# Substitutions in an antibody against the RimO TRAM domain

Our target was the TRAM domain of ribosomal protein uS12 methylthiotransferase RimO from Lawsonia intracellularis.

Target sequence: KNFVGKRLSLIVDNVHPEWPELYTGRAWFQAPEVDGMVYISGPNIKPGELIEADIMESHSYDLVALADS

Starting antibody Fv, numbered sequentially along each chain: VH: EVQLVQSGAEVKKPGESLKISCKGSGYISLLYADGWVRQMPGKGLEWMGLINNLLNKYEYSPSFQGQVTISADKSITTAYLQWSSLKASDTAMYYCARFQIIGGELRVSWGQGTLVTVSS VL: DIVMTQTPLSSPVTLGQPASISCRSSQSLLLSNGKHSLSWLQQRPGQPPRLLIYEGSNRASGVPDRFSGSGAGTDFTLKISRVEAEDVGVYYCMQRLKYPYTFGGGTKVEIK

Every structure and binding outcome here was computed, not measured.

## Heavy L30->E and F99->S

We began with heavy L30, which lay against target M56 and E57, and heavy F99, against target W19. When both were replaced, predicted binding probably went down, so the starting design remained our parent.

The glutamate lost target M56, while the serine still touched W19. An acid beside target E57, or the missing ring, may have been the cost.

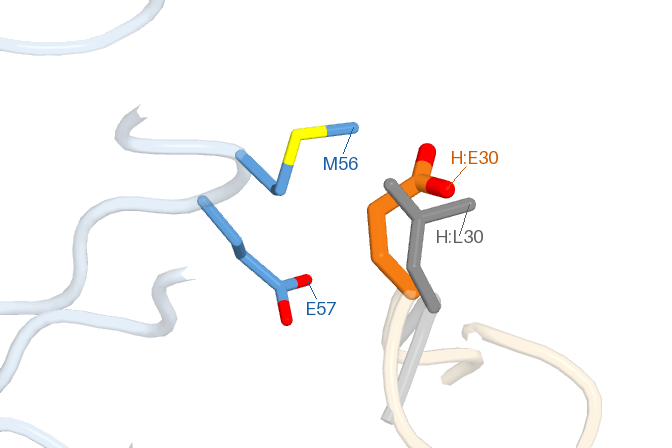
Heavy L30->E by target M56 and E57, with the old side chain gray, the new orange and the target blue. Each close-up shows one of several predicted models, with close polar atoms joined by dashes; a bond that most other predictions lack is treated as absent in the text.

## Heavy Y32->W, F99->I and I101->M

Heavy Y32 grazed target W19, heavy F99 leaned on it, and heavy I101 met target H16, W19, L22 and Y39. Assessed for binding, the mutant was predicted to be probably weaker than the parent.

Heavy M101 and L31 both lost target W19, suggesting poorer packing around that tryptophan.

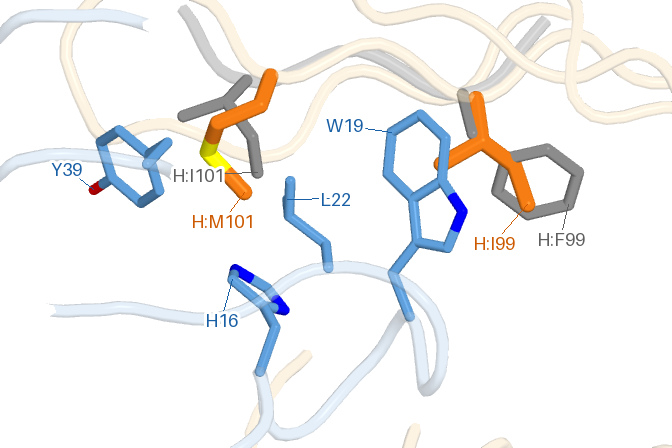
Heavy I101->M and F99->I among target H16, W19, L22 and Y39.

## Heavy L30->I

Heavy L30 touched target M56 and E57, its backbone hydrogen-bonding to the latter. Our model estimated that L30->I boosted binding, and this mutant became the parent.

Isoleucine kept the same partners, so the contacts didn't explain the gain. Perhaps its branching fitted better.

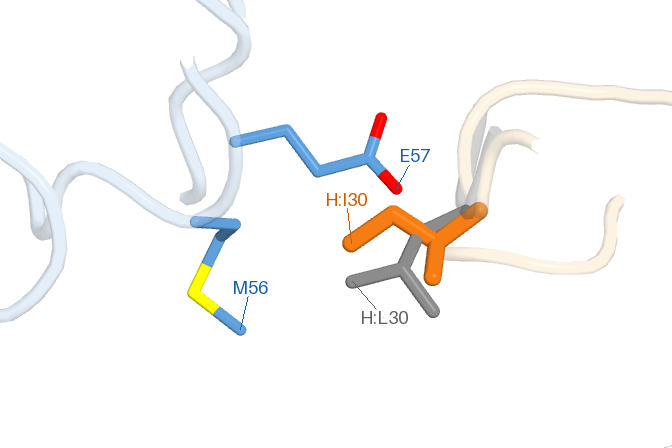
Heavy L30->I beside target M56 and E57.

## Heavy L106->F, light N33->D and Y101->F

Here heavy L106 touched target W19, light N33 brushed target N14 and P17, and light Y101 rested on target P20. With these substitutions applied, predicted binding went up, and we carried all three forward.

Heavy F106 spanned target H16, E18 and W19, light D33 settled against target N14, and light F101 kept target P20. The broad ring at heavy 106 plausibly helped, but no substitution was tested alone.

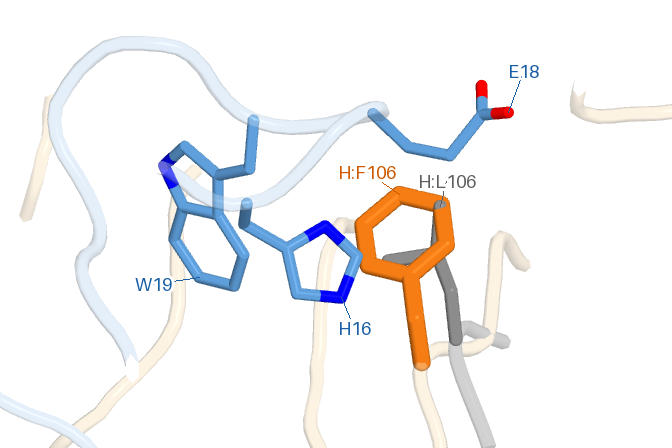
Heavy L106->F with target H16, E18 and W19.

## Heavy I30->R

Heavy I30 sat against target M56 and E57. In the binding prediction, the arginine mutant held the target less strongly than the parent.

Arginine kept the backbone bond to target E57 but lost M56, just as glutamate had. Hydrophobic packing apparently mattered more here than either charge.

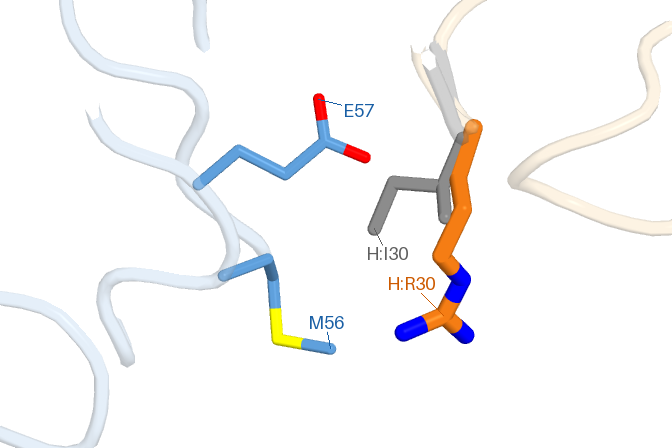
Heavy I30->R beside target M56 and E57.

## Heavy K57->H and F106->Q, light K35->I

Heavy K57 formed a salt bridge with target E21, heavy F106 covered target H16, E18 and W19, and light K35 touched target P17. Our model estimated that these substitutions greatly diminished binding.

Histidine traded the bridge for a hydrogen bond, glutamine held only target E18, and isoleucine kept target P17. Losing both the charge pair and the aromatic cover likely hurt.

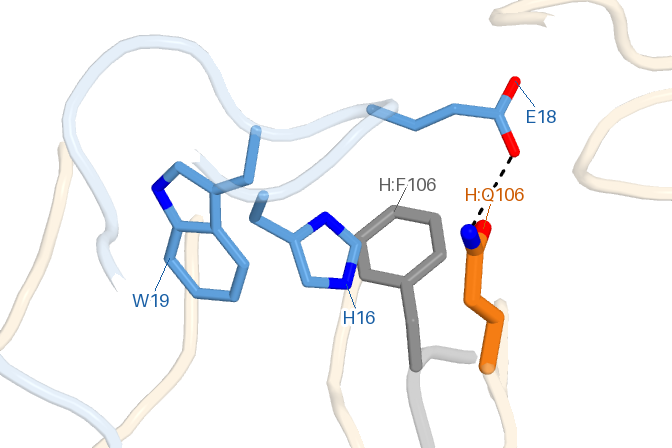
Heavy F106->Q with target H16, E18 and W19.

## Heavy S29->N, light L31->Y and S39->H

Heavy S29 hydrogen-bonded to target E57, light L31 rested on target P17, and light S39 skimmed target E18. When all three were changed, predicted binding fell sharply.

The mutant couldn't be placed reliably, leaving us no contacts to read. Every replacement was larger, so crowding was one possibility.

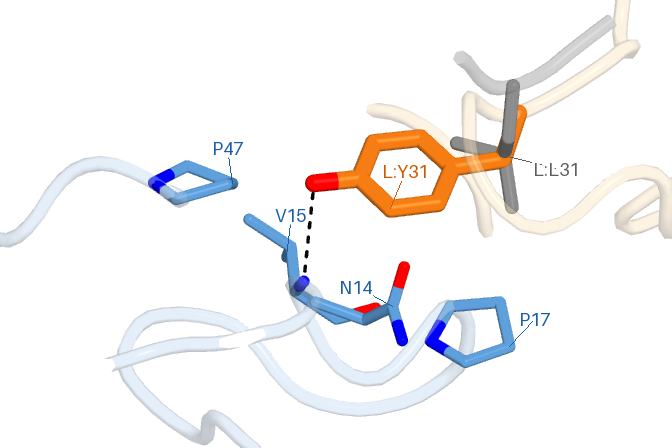
Light L31->Y with target N14, V15, P17 and P47.

## Light F101->I

Light F101 lay on target P20. Assessed against the target, the isoleucine mutant was predicted to bind about as strongly as the parent, which we kept.

Isoleucine also reached target P20, suggesting that this proline didn't require an aromatic partner.

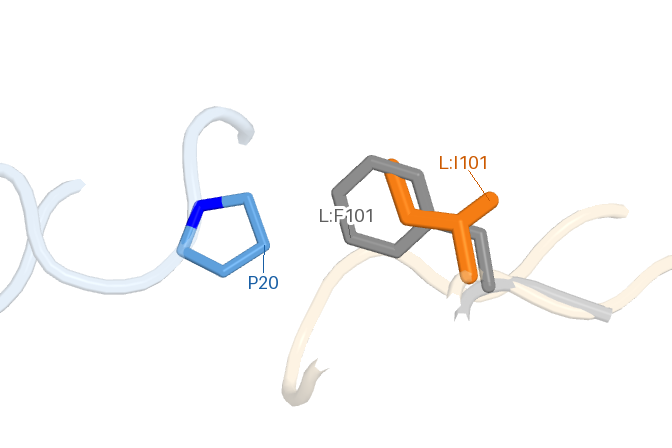
Light F101->I beside target P20.

## Heavy Y27->Q, K57->A and I101->H

Heavy Y27 hydrogen-bonded to target H59, heavy K57 paired with target E21, and heavy I101 touched target L22 and Y39. Our model estimated that replacing them diminished binding.

Glutamine and alanine found no lasting partners. Histidine hydrogen-bonded to target H16 and Y39 but left L22, and the new bonds apparently didn't repay the losses.

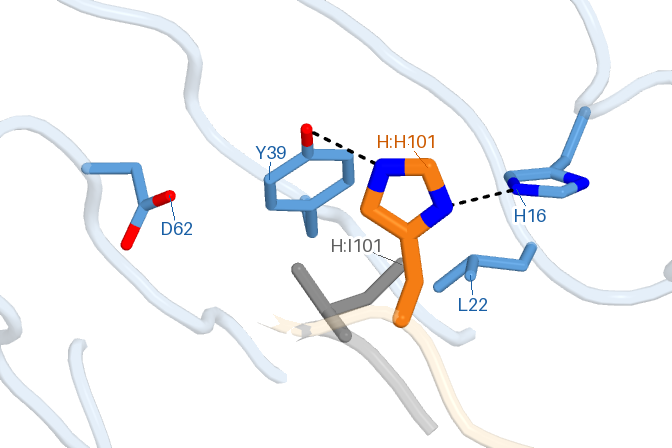
Heavy I101->H among target H16, L22, Y39 and D62.

## Heavy G103->W, light S37->W

Heavy G103 hardly reached target Y61, while light S37 hydrogen-bonded to the backbone of target P17. With tryptophan at both, predicted binding dropped steeply.

Heavy W103 met target H59, and light W37 met target H16, P17 and E18. But the serine's bond vanished, and heavy L31 lost target L22, so the bulk may have displaced better interactions.

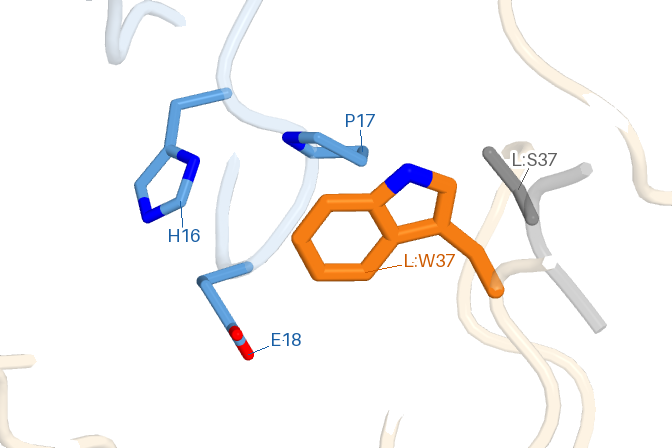
Light S37->W with target H16, P17 and E18.

## Heavy E105->R

Heavy E105 only brushed target Y39. When binding was computed, this charge-reversed mutant bound less strongly than the parent.

Arginine made similarly faint contact. Elsewhere, heavy K57 lost its salt bridge to target E21, so the effect may have been indirect.

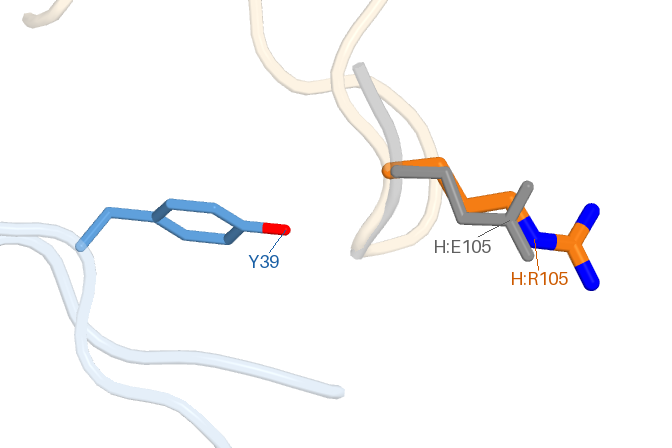
Heavy E105->R near target Y39.

## Heavy L31->A, light E55->W

Heavy L31 nestled among target W19, L22, Y39 and V64. Light E55 touched target P17 and E18, with a backbone hydrogen bond to the latter. Our model estimated that the two substitutions severely diminished binding.

No dependable complex emerged. Alanine may have left a hydrophobic gap, tryptophan may have crowded the target loop, or both.

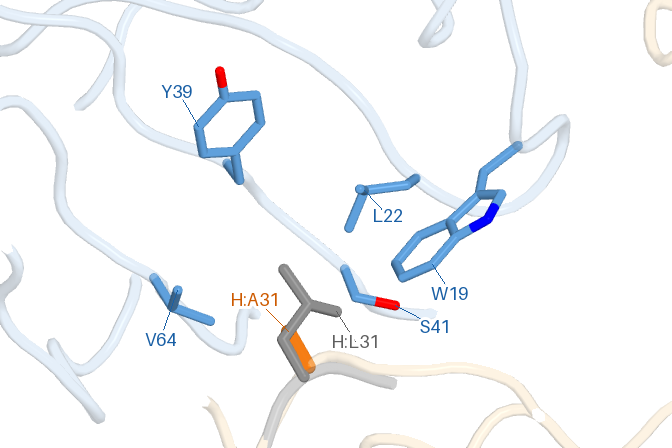
Heavy L31->A with target W19, L22, Y39, S41 and V64.

## Heavy A33->M

Heavy A33 touched target W19. When methionine went in, predicted binding stayed roughly flat, and the parent was retained.

Methionine met target W19 too, while heavy F99 lost it, so one contact may simply have replaced another.

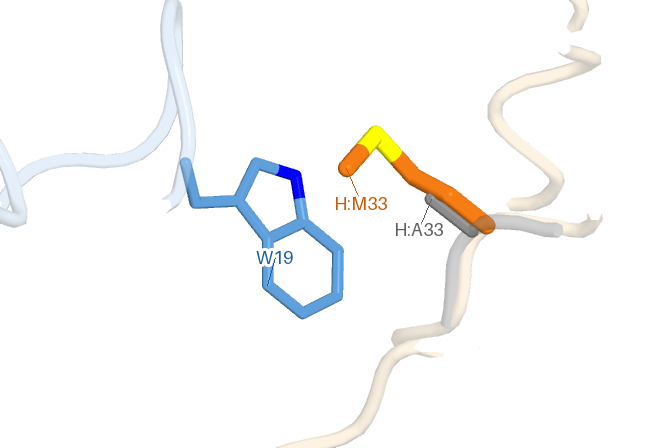
Heavy A33->M beside target W19.

## Heavy N52->D, light R96->K

Heavy N52 grazed target W19 and E21. Light R96 formed a salt bridge with target E18 and hydrogen-bonded to its backbone. Assessed for binding, this mutant was predicted to be stronger than the parent, and took its place.

Aspartate gained a hydrogen bond to target W19, while lysine kept the bridge without the backbone bond. A carboxylate suits tryptophan's ring NH, a plausible reason, although either substitution could have contributed.

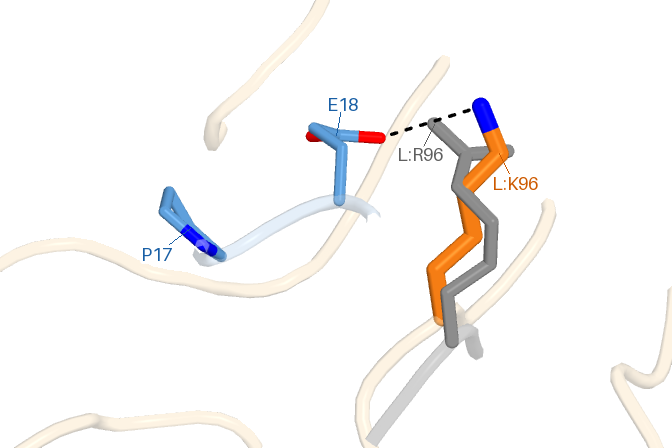
Light R96->K with target P17 and E18.

## Heavy L31->N, D52->N and F106->L

Heavy L31 contacted target W19, L22, Y39 and V64, heavy D52 bonded to target W19, and heavy F106 covered target H16, E18 and W19. Our model estimated that the substitutions slightly diminished binding.

Heavy N31 kept only target V64, heavy N52 lost the hydrogen bond, and heavy L106 retained the ring's partners. Those losses likely hurt, though the contacts didn't explain why so little.

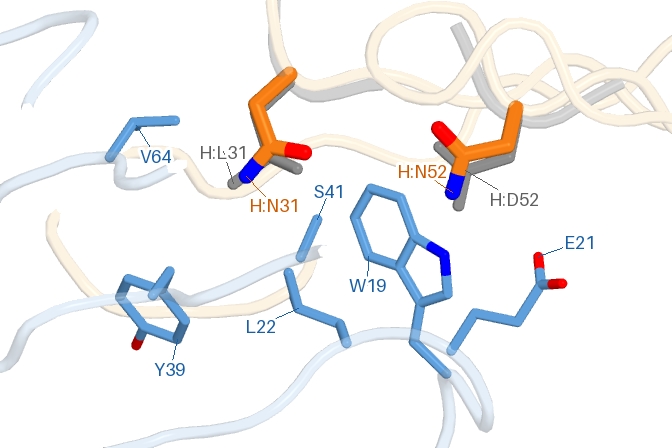
Heavy L31->N and D52->N with target W19, E21, L22, Y39, S41 and V64.

## Heavy L54->S

Heavy L54 lay against target S41 and L66. When it became serine, predicted binding went down.

Serine hydrogen-bonded to target S41 but no longer reached L66. That bond, competing with water, was presumably worth less than leucine's packing.

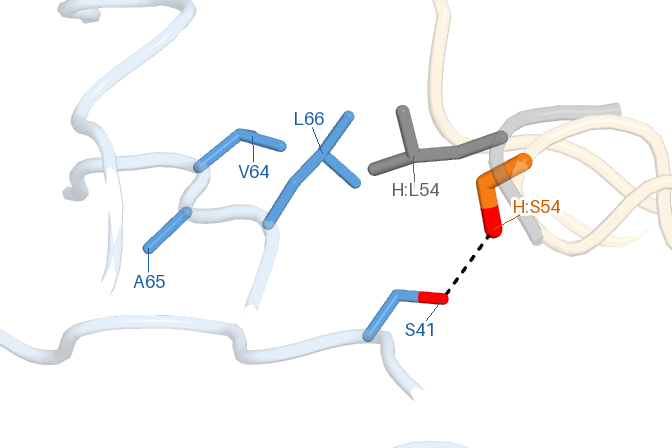
Heavy L54->S near target S41, V64, A65 and L66.

## Heavy A33->L and Q100->T, light F101->L

Heavy A33 touched target W19, heavy Q100 skimmed it, and light F101 rested on target P20. In the binding prediction, this mutant was weaker than the parent.

Each replacement kept its partner, but heavy D52 lost its bond to target W19 and heavy L54 lost target L66. These knock-on shifts may have been responsible.

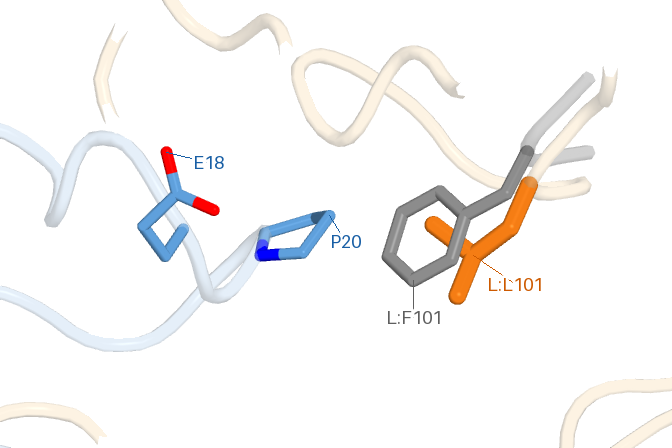
Light F101->L with target E18 and P20.

## Heavy L30->I, N52->D and L106->F with light N33->D, R96->K and Y101->F

Our best design carried these six substitutions and was predicted to bind far better than the start, with a confidently modelled interface.

Final sequence: VH: EVQLVQSGAEVKKPGESLKISCKGSGYISILYADGWVRQMPGKGLEWMGLIDNLLNKYEYSPSFQGQVTISADKSITTAYLQWSSLKASDTAMYYCARFQIIGGEFRVSWGQGTLVTVSS VL: DIVMTQTPLSSPVTLGQPASISCRSSQSLLLSDGKHSLSWLQQRPGQPPRLLIYEGSNRASGVPDRFSGSGAGTDFTLKISRVEAEDVGVYYCMQKLKYPFTFGGGTKVEIK

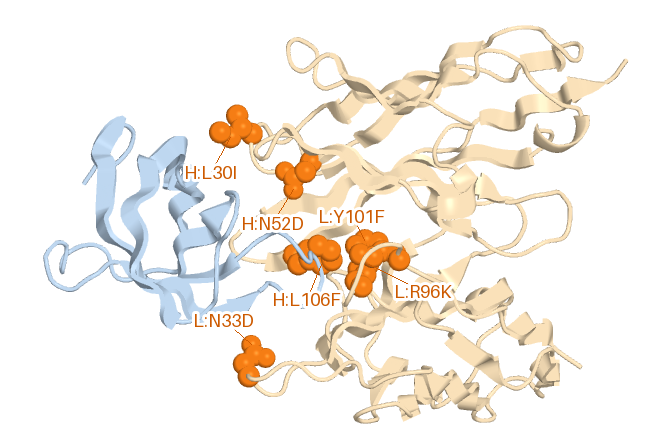
The final complex, with the target pale blue, the binder pale orange and the substituted side chains as orange spheres.

So what did this target want? The predictions favored hydrophobic cover around target W19, L22 and Y39, supplied by heavy L31, F99, I101 and F106, with a hydrogen bond from heavy D52. They also favored branched nonpolar side chains at heavy 30 and 54, facing target M56 and L66.

The favored designs paired target E18 with light K96 and target E21 with heavy K57. They kept a small hydrogen-bonding residue at light 37, while target P20 accepted either phenylalanine or isoleucine at light 101.

The predictions argued against charge at heavy 30, serine at heavy 54 and arginine at heavy 105. Less directly, the combined mutants warned against shrinking heavy L31, removing heavy K57 or crowding the target's P17 and E18 with large light-chain rings.